Engineer: The target is the bacterial YcgL domain-containing protein BW247_15695: MKCFVYRSERRADTYLYLPRADDFSTVPEALMRVFGKASLALEFELTPARKLAQAEPRQVMESLREQGFYLQMPPANETLI

The starting antibody Fv, numbered sequentially along each chain, heavy (HC) and light (LC), is: VH: QVQLQESGAEVMKPGASVKISCKATGYTIADFEMEWVKQRPGHGLEWIGEIDVSRGYIYYNEKFKGKATFTADTSSNTAYMQLSSLTSEDSAVYYCARLHQGLGYWGQGTTLTVSS VL: DIELTQSPATLSVTPGDSVSLSCRASQSVEFLLHWYQQKSHESPRLLIKYVDMLDSGIPSRFSGSGSGTDFTLSINSVETEDFGMYFCQQGYSYPWTFGGGTKLEIK

Folding the sequences together gives this model.
Amino acid sequence: MKCFVYRSERRADTYLYLPRADDFSTVPEALMRVFGKASLALEFELTPARKLAQAEPRQVMESLREQGFYLQMPPANETLI
Amino acid sequence: QVQLQESGAEVMKPGASVKISCKATGYTIADFEMEWVKQRPGHGLEWIGEIDVSRGYIYYNEKFKGKATFTADTSSNTAYMQLSSLTSEDSAVYYCARLHQGLGYWGQGTTLTVSS
Amino acid sequence: DIELTQSPATLSVTPGDSVSLSCRASQSVEFLLHWYQQKSHESPRLLIKYVDMLDSGIPSRFSGSGSGTDFTLSINSVETEDFGMYFCQQGYSYPWTFGGGTKLEIK
């Protein structure tokens, strides 16, 4: 499936993945207020075999199909165990 | 289609250990984080922690460090939580839940009763 | 830890009433606030994610609003199947936390 990745101008290391370019209509309003201005960072073909740095491709694909977006944020906090 | 099936209710003595299973069907547990939640009457819902099988990360709520241990078996598509050194405070319903921008799928709950 | 304080603890209403349930966070959780319903002897059910996005299959009489520290779950014209417990949950900072719940009961 085609995937369009947008960088948040307001939040470091925060990205929105969309199935259609510039179509933010499926993204929650509260999220968009925090995310702010979006700039296209990457466009690619997403497959189950595609390696992503901070996401599972099948999880992203399910989110895009079912919700119309996928939000990638930096880890909130890691606790060493 | 997505379903989380937990192991059955347990009655245990203080000081014992118990291992609760959470078998997933309709998806692969490596693809999504799994959360564990405790519920006692009058105490609401408490988040125990999270396991990310694909990245190999486990995050415990500090309150449950040393109490809870998460493991997973990808060949059986099953997540596990072990509770050690049981006390009456551990008597509760325990849930597993799949994280997907919210907790949309929950196990049916495992009731643990710890009594002498 | 981020505390979520839900109010009121109990809300007694007649079917057909419209109600609002409050969730207040001890510090900002931005938009990472979700709502769950739990009926007696059942697992929690996701209602609303990210403040205002209804989960699939949730009736449109449910809605969410708010931001930062103050959030509201609204039910327009309560139906008999809506009675039960309602919890908010933040996914902003570990440890994840839930509110203490609001019980919606028949008057």

Analyst: All structures and outcomes here are computed, not measured by experiment.

Engineer: Is HC Asp31Gly together with LC Tyr92Phe likely to harm binding?

Analyst: Yes, likely harmful. The pair removes a charge from CDR-H1 and a hydroxyl from CDR-L3. Neither design docks convincingly, and the two effects cannot be separated.

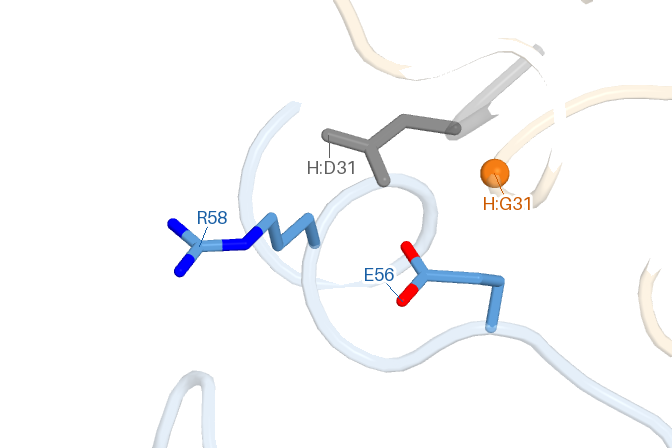
HC Asp31Gly with target Glu56 and Arg58, showing the old side chain in gray, the new in orange and the target in blue. Dashes in these pictures mark polar contacts in a single prediction; the discussion ignores those that don't recur across predictions.

Engineer: Should LC Phe31Leu keep, gain or lose binding?

Analyst: It is likely to lose binding. CDR-L1 gives up an aromatic ring, but with the docking uncertain, no contact explains the loss.

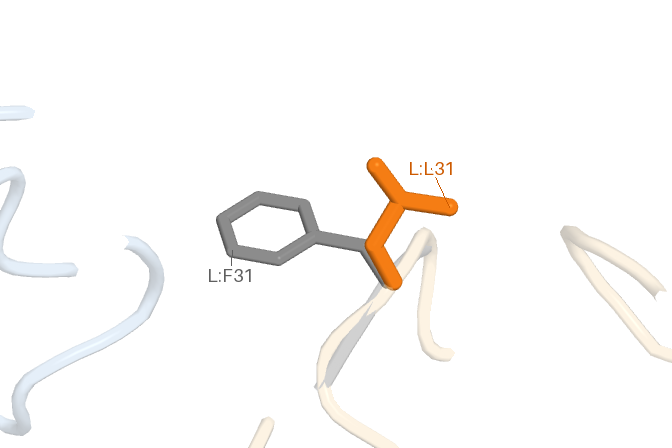
LC Phe31Leu, with the old binder overlaid on the new pose and no target residue nearby.

Engineer: True or false: LC Asp52Lys would outperform the baseline.

Analyst: False, it is predicted to underperform. This reverses a charge in CDR-L2, and the binding arrangement remains unresolved.

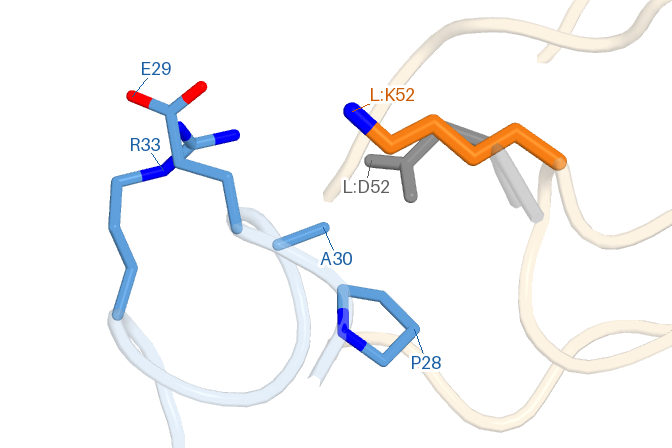
LC Asp52Lys with target Pro28, Glu29, Ala30 and Arg33.

Engineer: What's the binding outcome of HC Tyr59Phe?

Analyst: A predicted reduction. CDR-H2 loses a hydroxyl capable of hydrogen bonding, though no partner can be assigned to it here.

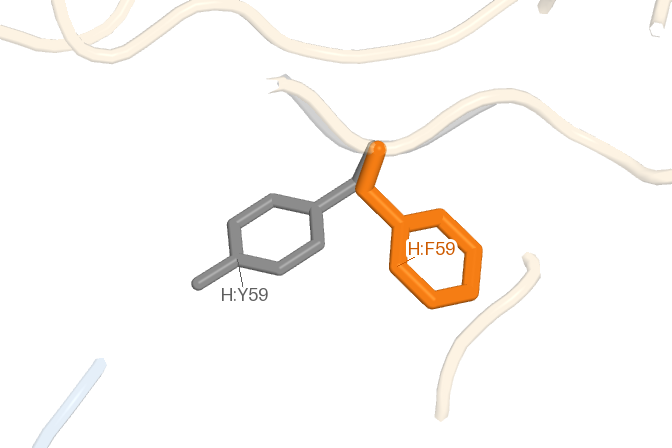
HC Tyr59Phe, with the old binder overlaid on the new pose and no target residue nearby.

Engineer: Is HC Phe32Leu likely to hurt binding?

Analyst: Yes, it likely does. This CDR-H1 side chain stays hydrophobic but loses its flat ring, and its placement against the target is still unclear.

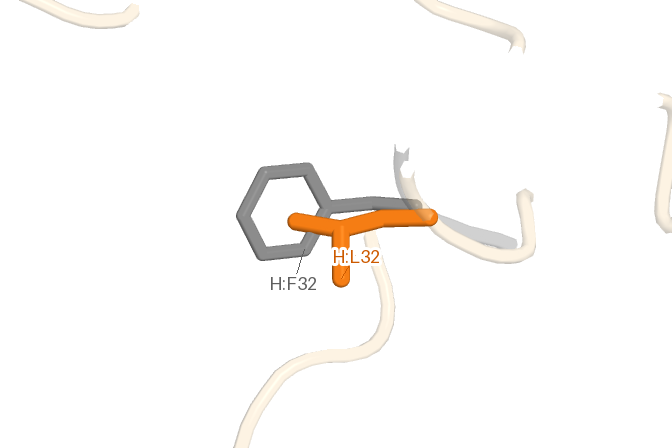
HC Phe32Leu, with the old binder overlaid on the new pose and no target residue nearby.

Engineer: Is HC Phe32Asn expected to keep, gain or lose binding?

Analyst: Likely to lose it, again without reliable docking. Both hydrophobic and polar replacements fall short, hinting that the ring's size or shape matters.

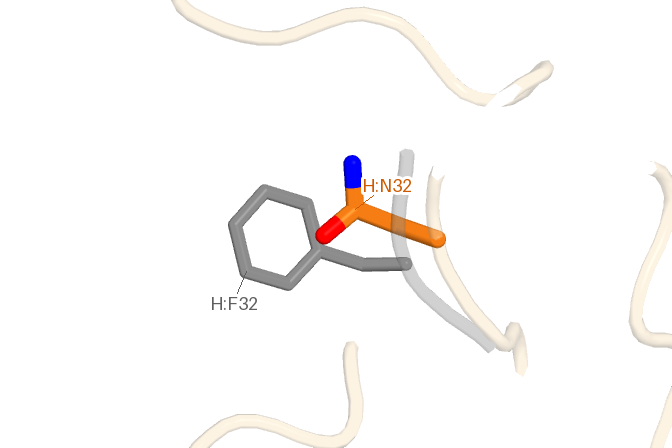
HC Phe32Asn, with the old binder overlaid on the new pose and no target residue nearby.

Engineer: True or false: HC Tyr57Arg would beat the baseline.

Analyst: False, it is expected to do worse. A positive side chain replaces a CDR-H2 ring, with no dependable contacts to show why that costs.

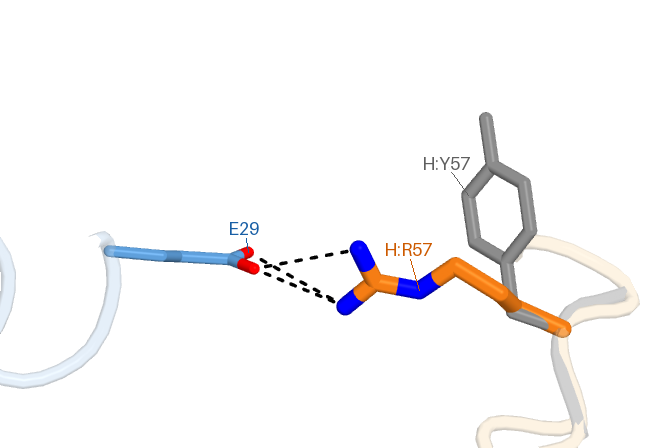
HC Tyr57Arg with target Glu29, the old binder overlaid on the new pose.

Engineer: What does HC Glu33His do to binding?

Analyst: It is predicted to reduce it. CDR-H1 trades an acid for a mostly neutral ring, and the complex stays too uncertain to interpret.

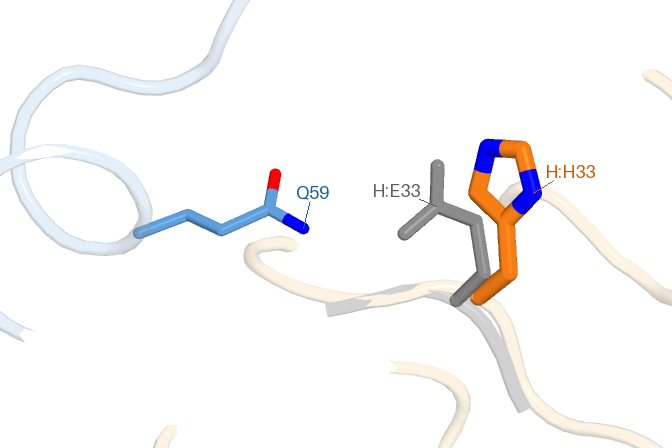
HC Glu33His with target Gln59.

Engineer: Is LC Leu32Ser likely to be harmful?

Analyst: Yes, likely harmful. Serine offers CDR-L1 much less hydrophobic surface, though I cannot point to a particular lost contact.

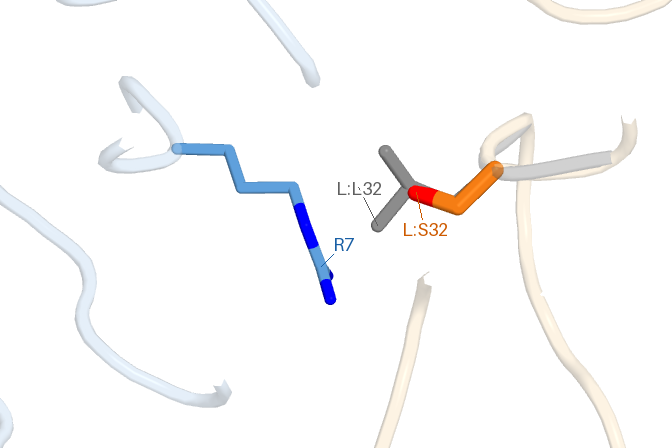
LC Leu32Ser with target Arg7, the old binder overlaid on the new pose.

Engineer: Should LC Ser93Gly keep, gain or lose binding?

Analyst: A loss is likely. Glycine may loosen CDR-L3, but that is conjecture without trustworthy docking. The starting design remains the baseline.

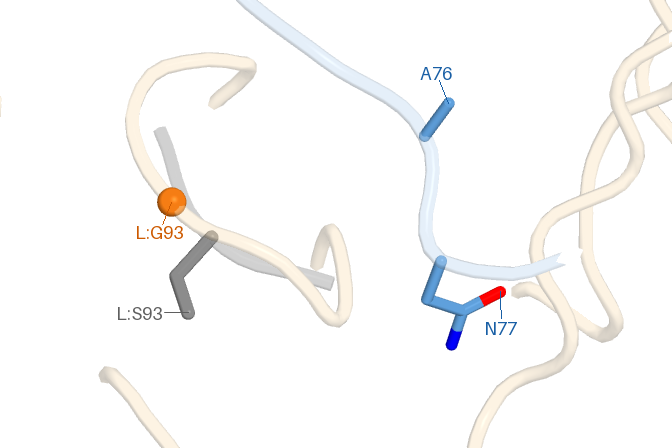
LC Ser93Gly with target Ala76 and Asn77.

Engineer: True or false: LC Tyr92Glu would outperform the baseline.

Analyst: True, it is predicted to outperform it. A credible binding arrangement now appears, with this CDR-L3 glutamate forming a salt bridge to Arg11 in a target loop. Neutral tyrosine cannot supply that charge pairing, which plausibly helps fix the antibody's orientation. This mutant becomes the baseline.

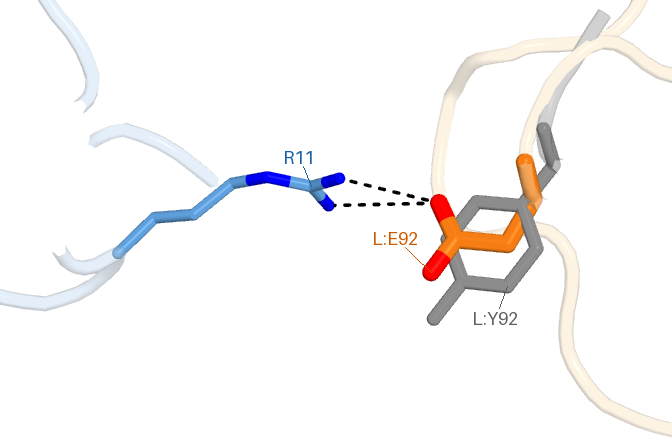
LC Tyr92Glu with target Arg11.

Engineer: What's the binding outcome of HC Tyr57Lys together with HC Gly102Tyr?

Analyst: A predicted improvement, so both carry forward. Position 57 has no consistent target contact before or after. In CDR-H3, where glycine made none either, HC Tyr102 reaches out to hydrogen-bond with Gln67 on a target helix.

Neighboring HC Gln101 gives up its hydrogen bond to target Ser63 and its packing against Phe69. It now rests against Leu71, in a target strand, and hydrogen-bonds to that residue's backbone. HC Tyr59 stops packing against target Asn77. The CDR-H3 rearrangement may help, but neither mutation can take sole credit.

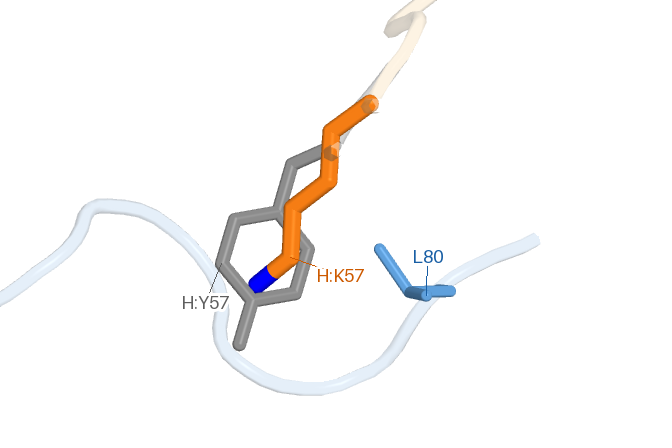
HC Tyr57Lys with target Leu80.

Engineer: Is LC Val29Asp likely to harm binding?

Analyst: No, likely neutral. Neither side chain at this CDR-L1 position holds on to the target. Elsewhere, HC Arg55 gains packing against target Gln54, and HC Tyr59 against Ala76. LC Glu30 loses its salt bridge to target Arg11, HC His100 its hydrogen bond to Ser63, and HC Gln101 its packing against Leu71. These shifts may cancel out. The baseline stands.

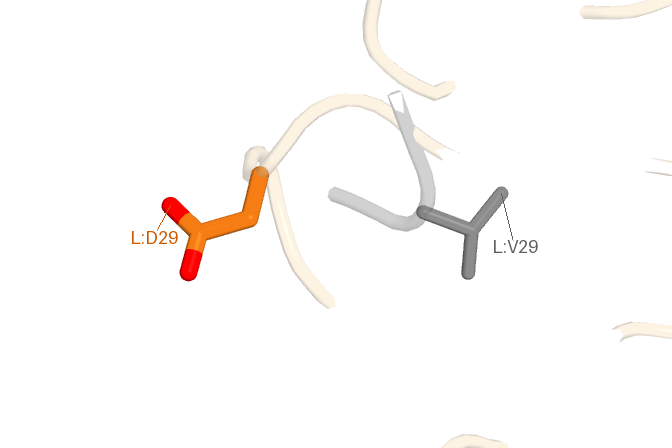
LC Val29Asp, with the old binder overlaid on the new pose and no target residue nearby.

Engineer: Is HC Ile58Thr expected to keep, gain or lose binding?

Analyst: Likely to keep it, so the baseline is unchanged. Neither isoleucine nor threonine at this CDR-H2 position engages the target consistently. The hydrogen bond from HC His100 to target Ser63 disappears again, suggesting that it contributes little.

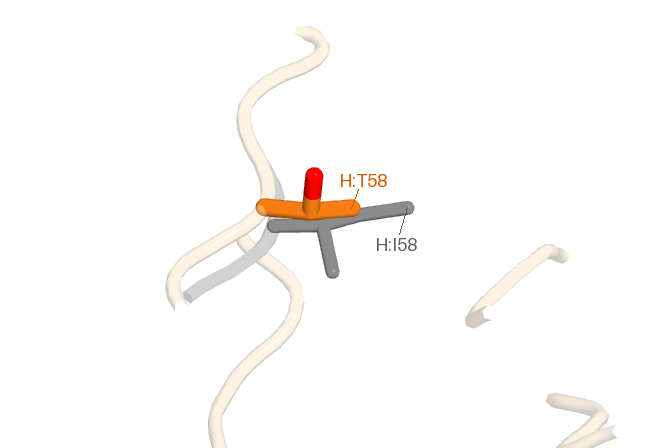
HC Ile58Thr, with no target residue nearby.

Engineer: True or false: HC Phe32Val with HC Arg98Tyr would beat the baseline.

Analyst: False, the pair is predicted to underperform and is not kept. HC Phe32 lies against Gln59 and Glu62 on the target helix, whereas the smaller valine only grazes Gln59. In CDR-H3, HC Arg98 forms a salt bridge with target Glu62, while tyrosine finds no lasting partner. HC Asp31 also loses its backbone hydrogen bond to target Gln59, and HC His100 its bond to Ser63.

Both mutations remove contacts with the same helix, so either could be responsible. The earlier leucine and asparagine mutants are consistent with a need for the ring.

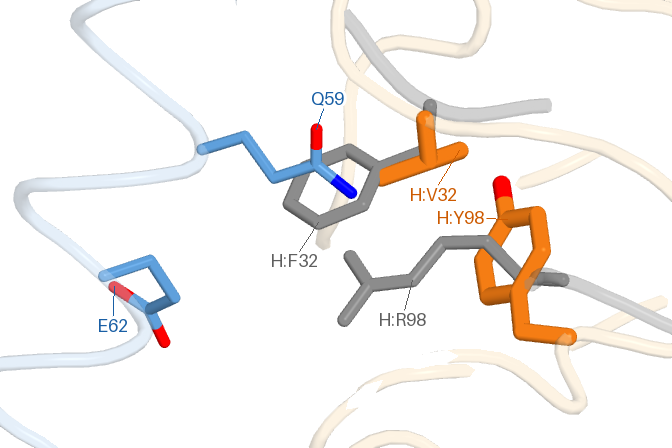
HC Phe32Val and HC Arg98Tyr with target Gln59 and Glu62.

Engineer: What's the binding outcome of HC Asp52Tyr?

Analyst: A large predicted improvement, and it becomes the baseline. The CDR-H2 aspartate has no stable target contact, while tyrosine packs against target Glu56 and hydrogen-bonds to Gln59. A longer, neutral side chain probably suits this spot because it spans the gap and removes a negative charge near Glu56.

HC Arg55 also gains packing against target Gln54 and a hydrogen bond to the Ala53 backbone. HC Gln101 shifts its packing from target Leu71 to Tyr70. The hydrogen bonds from HC His100 to target Ser63 and from HC Tyr102 to Gln67 are lost, so neither appears essential.

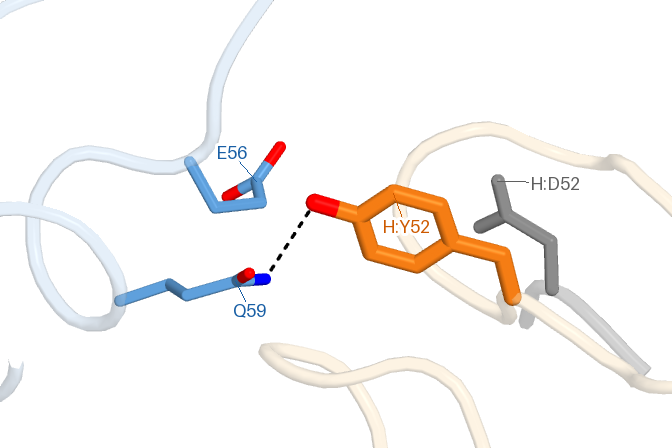
HC Asp52Tyr with target Glu56 and Gln59.

Engineer: Which design is best overall?

Analyst: The one combining LC Tyr92Glu with HC Asp52Tyr, Tyr57Lys and Gly102Tyr. It is predicted to bind far better than the start, though confidence in its interface is only moderate.

Its sequence is: VH: QVQLQESGAEVMKPGASVKISCKATGYTIADFEMEWVKQRPGHGLEWIGEIYVSRGKIYYNEKFKGKATFTADTSSNTAYMQLSSLTSEDSAVYYCARLHQYLGYWGQGTTLTVSS VL: DIELTQSPATLSVTPGDSVSLSCRASQSVEFLLHWYQQKSHESPRLLIKYVDMLDSGIPSRFSGSGSGTDFTLSINSVETEDFGMYFCQQGESYPWTFGGGTKLEIK

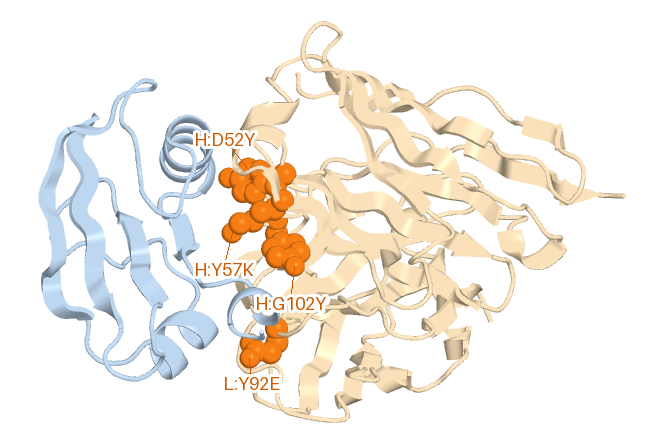
The whole final complex, with the target pale blue, the binder pale orange and side chains that differ from the start as orange spheres.

Engineer: What does this target want from a binder?

Analyst: The predictions most clearly favor an acid at LC 92, facing target Arg11, and a hydrogen-bonding aromatic at HC 52, against target Glu56 and Gln59. They also favor keeping the ring of HC Phe32 and the positive charge of HC Arg98 by target Glu62.

Other support comes from the final model's contacts. HC Lys57 now forms a salt bridge with target Glu78, HC Tyr59 hydrogen-bonds to the same residue, and HC Glu33 hydrogen-bonds to target Gln59. Hydrophobic side chains suit much of the light chain's surface: LC Phe31 covers target Ala30, Leu31, Val34 and Leu71, LC Leu32 meets Met73, and LC Tyr50 and Met53 lie against Pro28 and Phe69.

The predictions discourage shrinking HC Phe32, LC Phe31 or LC Leu32, or removing the HC Tyr59 hydroxyl, although that evidence comes largely from uncertain docking. They also caution against assuming that charge reversal will help: LC Asp52 ends up near target Glu29 but hydrogen-bonds to its backbone, and lysine there fares worse in the starting design.